Researcher: The target is the bacterial cobalamin biosynthesis protein CbiX: MSLPHIILAAHGSRRTESNQEVRRLAEQLGAGLDGAQVRAAFLEFEKPTIADALHACGREGAESVMVVPYFLTAGRHVTHDLPAVIAETMQKHPQVKVRLLPHLGAFTDLSQLLLGRLFTTLGTPQTRQFALR

The starting binder is a nanobody: QVQLQESGGGLVQAGGSLRLSCAVSGSGFRILKMDWYRQAPGKQRELVASLTYKGEEYYADSVKGRFTITRDNAKNTVYLQMNSLKPEDTAVYYCHAWIVSLGDDLWFEGYWGQGTQVTVSS

This is the structural model for those sequences.
Amino acid sequence: MSLPHIILAAHGSRRTESNQEVRRLAEQLGAGLDGAQVRAAFLEFEKPTIADALHACGREGAESVMVVPYFLTAGRHVTHDLPAVIAETMQKHPQVKVRLLPHLGAFTDLSQLLLGRLFTTLGTPQTRQFALR
Amino acid sequence: QVQLQESGGGLVQAGGSLRLSCAVSGSGFRILKMDWYRQAPGKQRELVASLTYKGEEYYADSVKGRFTITRDNAKNTVYLQMNSLKPEDTAVYYCHAWIVSLGDDLWFEGYWGQGTQVTVSS
């Protein structure tokens, strides 16, 4: 019944353009999910922080929150920092269920996305074979 | 799934002691924090004691020095030792666990027990 709350969680950057890319992606996800609340949030260098966004979800009466790590690989931020921030912050909102998704590199369809891009750039194997003859 | 079962409640005279237990059953999770809450008739549920996985303890002012929270990780059980009980401690006591479920996704959520009655007579 209630709309889902989604946090697109990124590292954050001193480069404003990098943070704006994350915000634009959050807007695109929200539009694609038909009114879902999607917030960009950052571990460092930019507001809101992950903790700020989690607290806001709790204050707004969210029943559940989904955290989407905007990280390609499972480094310390994915394996330690995000779980720790969620655990510390959401103790104050025990009525809220939080789901932390795997990082982007763990999605099985990432390779298909990259292959599609590569085929567009490189052409089909058939087309390249003519160049080798 | 995760289930919490309180035990150890009952009737006791003022000045007496009780030990509450909360056993957590299930698999595929880790416990981040265990809490004891209580609710007296006509009052809101209040936090009484907490114990985090790092060993950090919290006690409400009304019970400090009288109540002690401990755990046995081997049994997945938390205890509340209640000493020097007063009629004001009469309430239903609830166990609460803040848990992370393990798997591809991590799920953070709280679970409640069904409660155990503690009655302190004067």

Where do they meet?

Modeller: The target site spans a helix bearing Pro83, Ile86, Ala87, Glu88, Met90 and Gln91, a loop with Pro94, and a strand from Lys97 to Leu100. The nanobody starts out using CDR3 and part of CDR1. Numbering is sequential along each chain. All structures and binding effects here are computed, not measured.

Researcher: Each trial builds on the best design so far, the reference. What does Gly110Leu in CDR3 do?

Modeller: It is expected to hurt. Gly110 only grazes the target's Pro94, and the leucine variant has no reliable placement on the target, so contacts cannot explain the loss. Glycine stays.

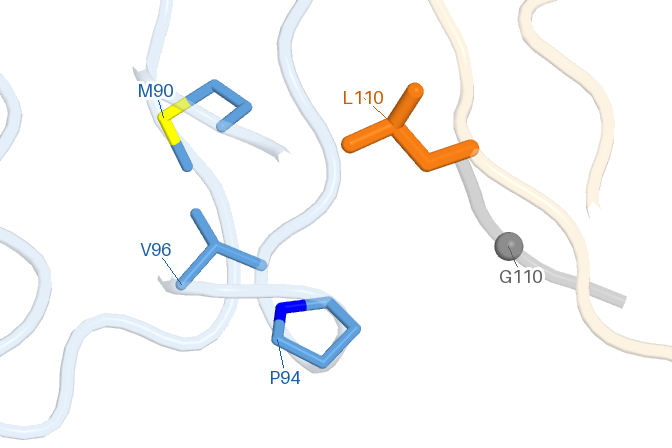
Gly110Leu near target Met90, Pro94 and Val96, with the old side chain gray, the new one orange and target residues blue. Each close-up shows one of several predicted models, with close polar atoms joined by dashes; the description keeps to bonds found in a majority of the models.

Researcher: And Asp104Glu + Leu106Thr, both in CDR3?

Modeller: Predicted binding is unchanged, so neither is kept. Either acid at 104 just brushes the target's Pro102. Thr106 keeps leucine's packing and backbone hydrogen bond with target Leu100 but loses Pro83, while the binder's Trp98 picks up Gln91.

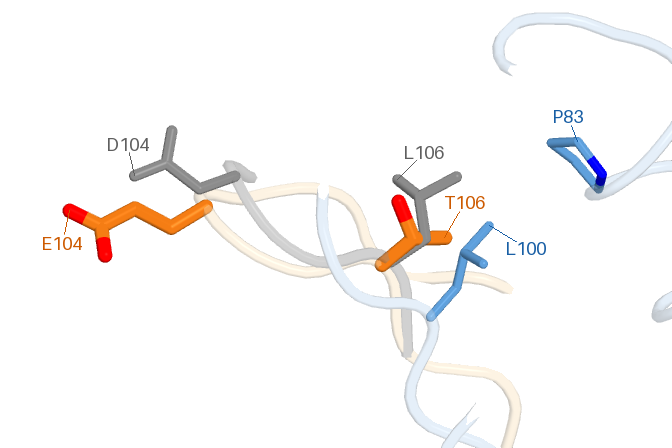
Leu106Thr and Asp104Glu, with target Pro83 and Leu100.

Researcher: What about Leu32Ile in CDR1 + Trp98Leu in CDR3?

Modeller: A predicted gain, and this becomes the reference. Ile32 keeps the target's Ala87 and adds Gln91. Leu98 still lies against Met90 but trades Pro94 for Gln91, whose backbone now accepts a hydrogen bond from the binder's Lys33. The pair may fit the helix more snugly, though neither swap can be credited alone.

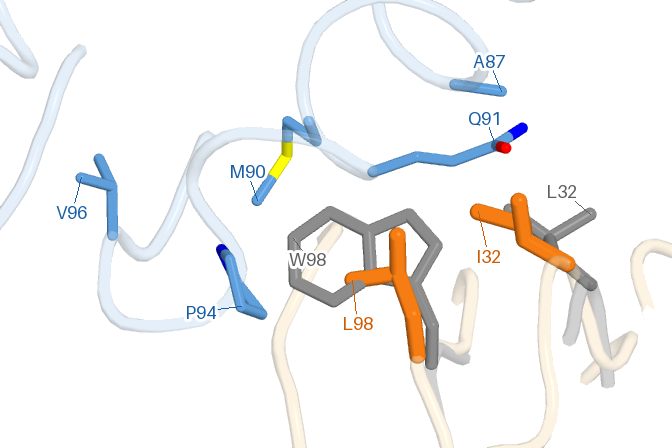
Trp98Leu and Leu32Ile, with target Ala87, Met90, Gln91 and Pro94.

Researcher: Glu109Phe, in CDR3?

Modeller: Predicted binding is sharply reduced, and the swap is dropped. Glu109 rests against the target's Lys97, whereas the variant finds no dependable pose. A bulky aromatic ring may suit that charged neighbour poorly.

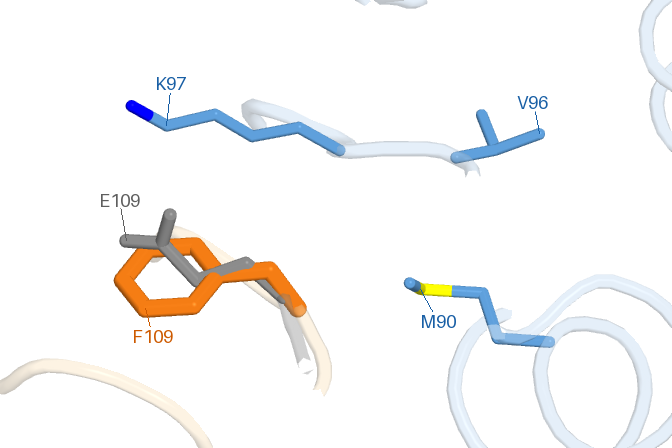
Glu109Phe beside target Met90, Val96 and Lys97.

Researcher: How does Lys54Gln in CDR2 + Leu106Ile fare?

Modeller: It is predicted to bind more weakly, so the reference stands. Neutral Gln54 gives up lysine's salt bridge to the target's Glu88. Ile106 holds on to Leu100 but loses Pro83. Threonine lost Pro83 without evident cost, which casts suspicion on the salt bridge, but this trial cannot separate the swaps.

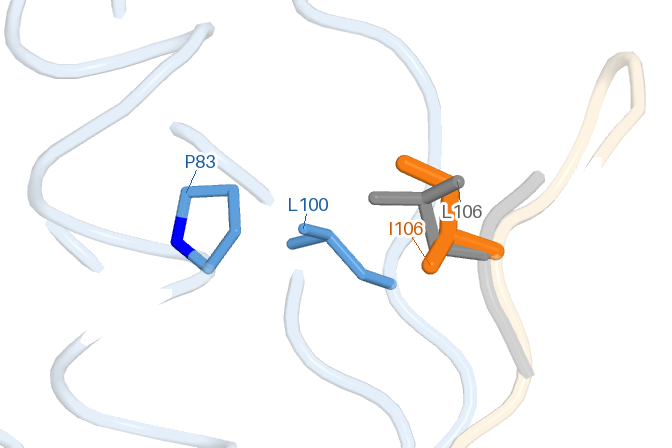
Leu106Ile with target Pro83 and Leu100.

Researcher: And Trp107Ile, in CDR3?

Modeller: A large predicted gain, making this the reference. Tryptophan packs against the target's Arg99 alone, while isoleucine lies against Lys97 as well. It probably nestles between their hydrocarbon stems, and its branched shape favors the extended backbone needed for strand pairing. The gain comes even though the binder's Lys33 loses its hydrogen bond to Gln91.

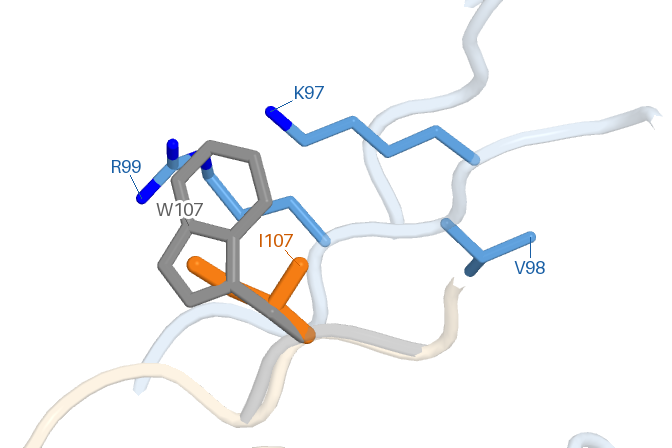
Trp107Ile beside target Lys97, Val98 and Arg99.

Researcher: What happens with Ile32Arg?

Modeller: It is expected to hurt badly, and is discarded. Isoleucine sits against the target's Ala87 and Gln91, but arginine only skims Pro83, Ala84 and Ala87, and the nanobody shifts. Binder Leu98 loses Gln91, Leu106 loses Pro83, and Phe108 exchanges Val98 for Leu100. A long, charged side chain seems a poor match for this largely nonpolar patch.

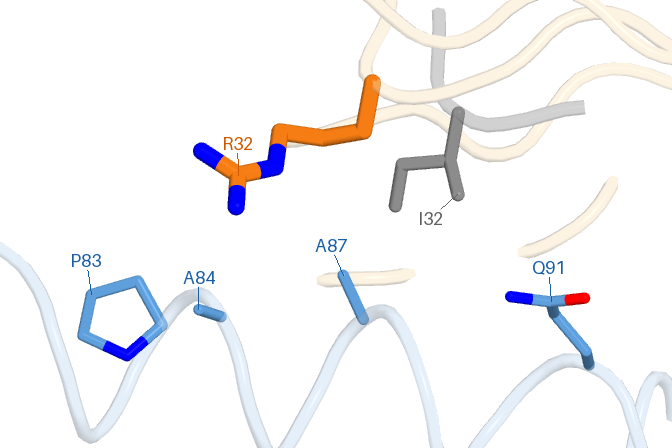
Ile32Arg with target Pro83, Ala84, Ala87 and Gln91.

Researcher: Ile107Gln?

Modeller: The variant is predicted to bind much more weakly, so isoleucine stays. Glutamine keeps the target's Arg99 but loses Lys97. Tryptophan misses Lys97 too, suggesting that a compact hydrophobic group touching both suits this position.

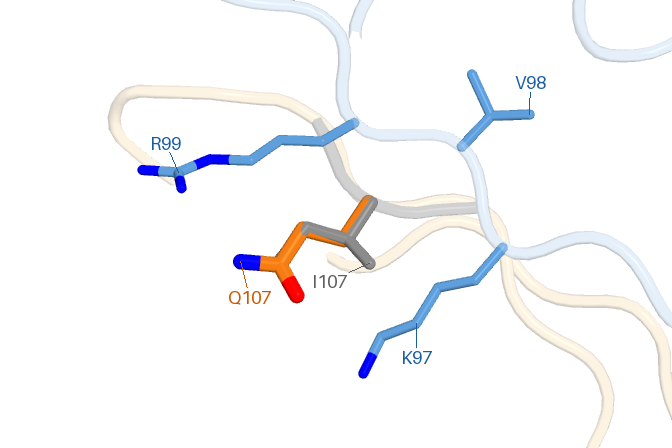
Ile107Gln beside target Lys97, Val98 and Arg99.

Researcher: How about Leu106Ser?

Modeller: Predicted binding is reduced, and leucine remains. Serine retains the packing and backbone hydrogen bond with target Leu100 but loses Pro83, while binder Phe108 gains Leu100. Since threonine also lost Pro83, that contact alone is an incomplete explanation. Serine may simply offer too little nonpolar surface.

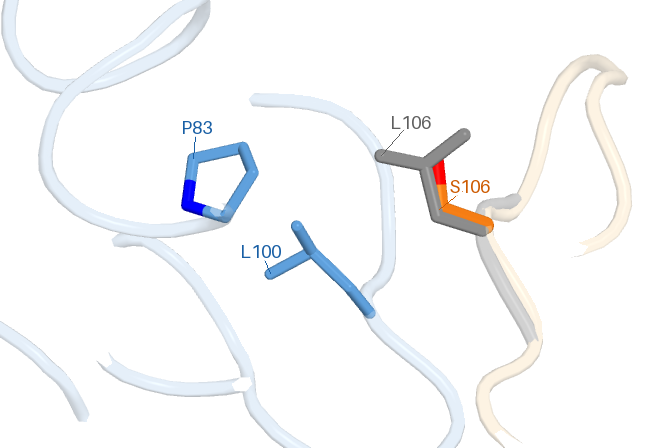
Leu106Ser with target Pro83 and Leu100.

Researcher: Lys33Asn in CDR1 + Glu109Gln?

Modeller: A predicted loss, so the pair is set aside. Lys33 packs against the target's Gln91, which the shorter asparagine scarcely reaches. Gln109 lies against Lys97 as glutamate does, though without the charge. Either swap could be responsible on this evidence.

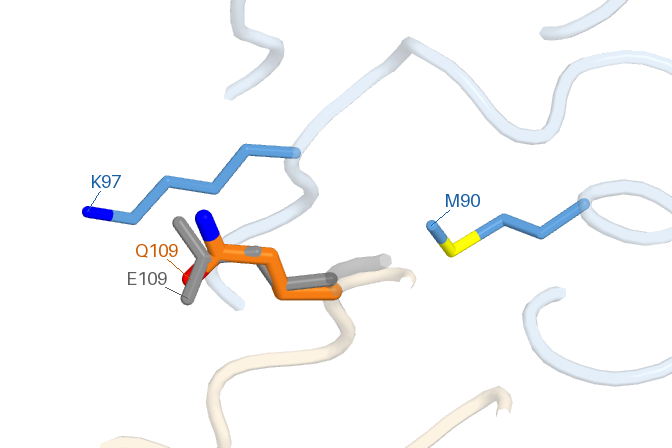
Glu109Gln with target Met90 and Lys97.

Researcher: What does Phe108Val do in CDR3?

Modeller: Predicted binding is greatly reduced, and the swap is rejected. Phe108 packs among the target's Pro83, Ile86, Ala87, Met90 and Val98, with a backbone hydrogen bond to Val98. The valine variant cannot be placed with confidence. It is presumably too small to fill this groove between helix and strand.

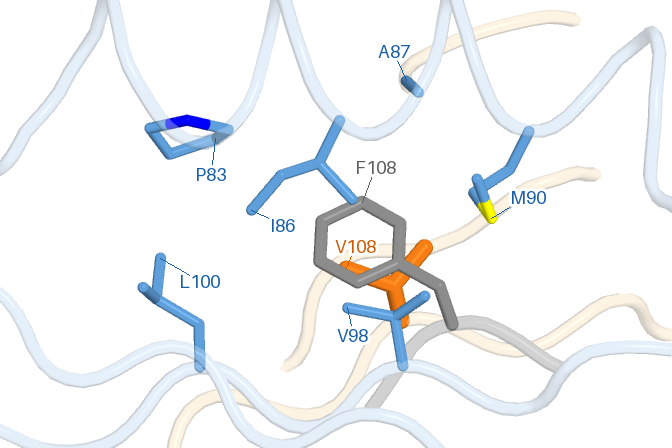
Phe108Val among target Pro83, Ile86, Ala87, Met90, Val98 and Leu100.

Researcher: And Phe108Arg?

Modeller: A large predicted loss, again without a trustworthy pose, so phenylalanine stays. Arginine has length, but would bring a charge into the hydrophobic groove. The position appears to need both bulk and nonpolar character.

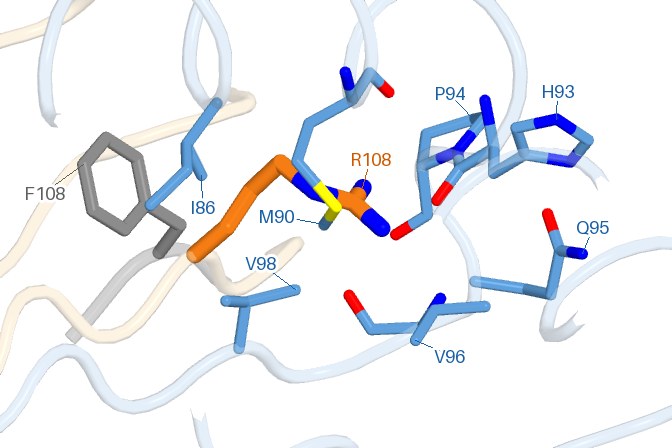
Phe108Arg laid onto the reference pose, with target residues including Ile86, Met90, Pro94 and Val98.

Researcher: Thr52Asn, in CDR2?

Modeller: It is expected to help, and becomes the reference. Threonine hardly meets the target's Gln91, whereas asparagine forms a hydrogen bond with it, probably because its amide reaches further. Meanwhile the binder's His96 gains packing on Pro94, and Phe108 loses Met90.

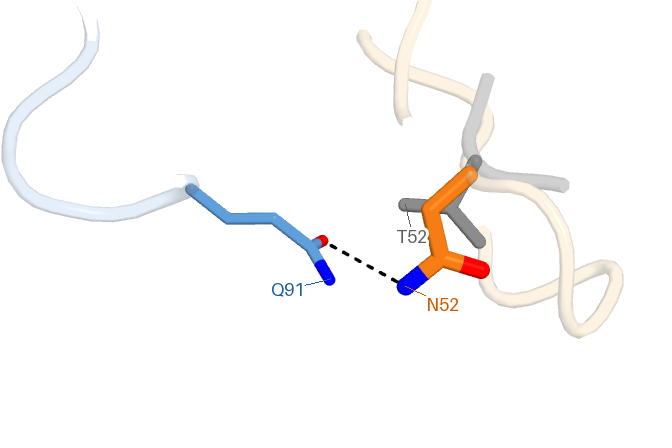
Thr52Asn beside target Gln91.

Researcher: What about Glu109Gln alone?

Modeller: Predicted binding is essentially unchanged, so glutamate stays. Both side chains rest against the target's Lys97, and the charge seems dispensable. That points to Lys33Asn as the likelier cause of the earlier paired loss, although the reference has since changed at 52.

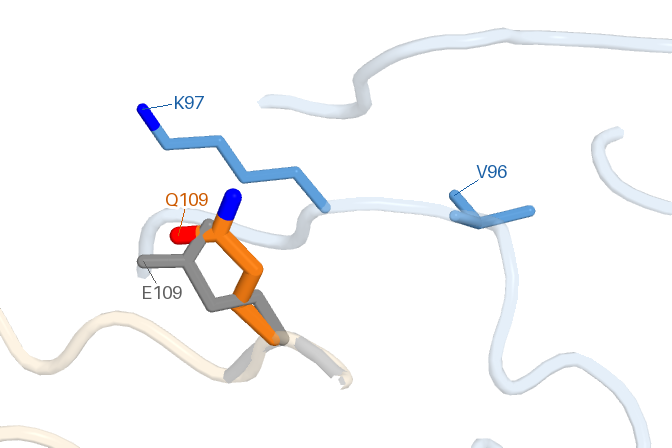
Glu109Gln with target Val96 and Lys97.

Researcher: Ser101Leu, in CDR3?

Modeller: No real change is predicted, and it is not adopted. Neither residue makes lasting contact with the target, so the added hydrophobic surface has no evident partner.

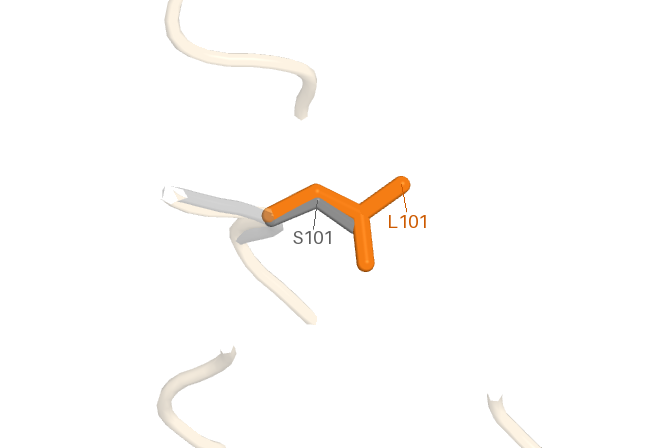
Ser101Leu, with no target residue close enough to draw.

Researcher: Tyr58Ile, in CDR2?

Modeller: Predicted binding stays about level, and tyrosine is retained. Neither side chain engages the target steadily, which probably explains the indifference.

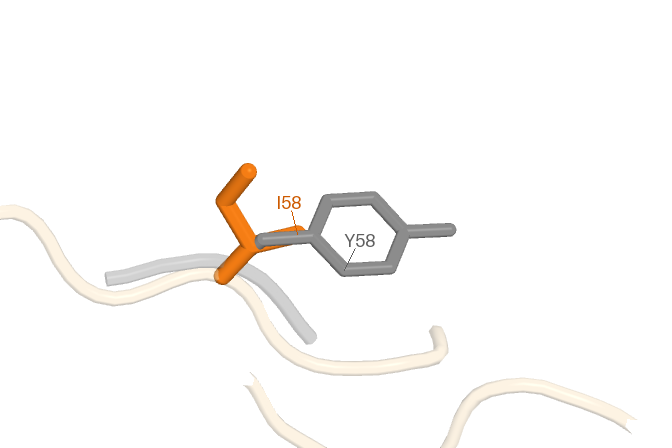
Tyr58Ile, with no target residue near enough to show.

Researcher: And Gly110Tyr?

Modeller: Predicted binding is about the same, so the reference holds. Where glycine grazes the target's Pro94, tyrosine packs against Met90, Gln91 and Pro94. Binder Leu98 gains Ala87, and Phe108 gains Met90 and Leu100. However, Ile32 loses Ala87 and Gln91, and Asn52 loses its hydrogen bond, so the changes may cancel. Size alone therefore seems not to explain leucine's result here, though that was on an earlier reference.

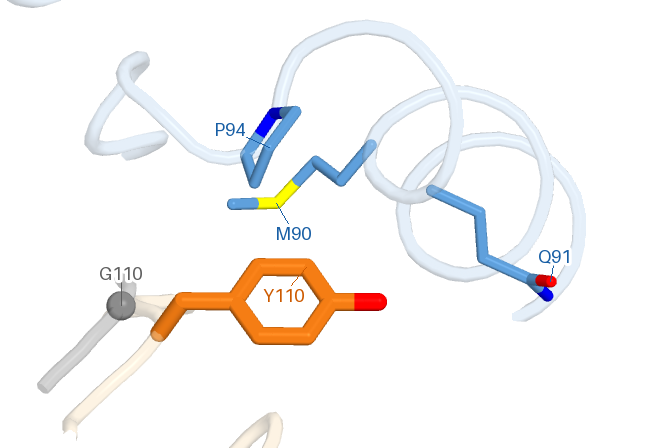
Gly110Tyr with target Met90, Gln91 and Pro94.

Researcher: Which design comes out best overall?

Modeller: The one carrying Leu32Ile + Thr52Asn + Trp98Leu + Trp107Ile. It has a confidently modelled interface and is predicted to bind far more tightly than the start.

Its sequence is: QVQLQESGGGLVQAGGSLRLSCAVSGSGFRIIKMDWYRQAPGKQRELVASLNYKGEEYYADSVKGRFTITRDNAKNTVYLQMNSLKPEDTAVYYCHALIVSLGDDLIFEGYWGQGTQVTVSS

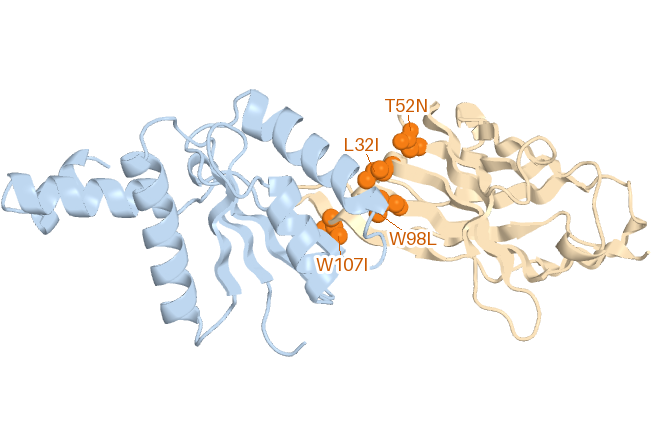
The whole final complex, target pale blue and binder pale orange, with side chains that differ from the start as orange spheres.

Researcher: So what does this target want from a binder?

Modeller: The predictions favor a CDR3 that pairs with the target strand, through backbone hydrogen bonds from binder Leu106 to Leu100 and from Phe108 to Val98. They favor a large nonpolar ring at 108 and a compact hydrophobic side chain at 107, lying across target Lys97 and Arg99. Leucine suits 106, with threonine apparently tolerated, and glutamate or glutamine suits 109. Binder Asp105 adds a salt bridge to Arg99.

Along the target helix, they favor the binder's aliphatic pair Ile32 and Leu98 against Ala87, Met90 and Gln91, with Asn52 and Lys33 hydrogen bonding to Gln91. Binder Tyr53 and Lys54 meet Glu88 through a hydrogen bond and a salt bridge. Both lysines look worth keeping, though each was changed only in a pair.

The predictions argue against arginine at 32 or 108, valine at 108, glutamine or tryptophan at 107, serine at 106, phenylalanine at 109 and leucine at 110. The swaps at 58 and 101, which make no steady contact, offer no predicted benefit.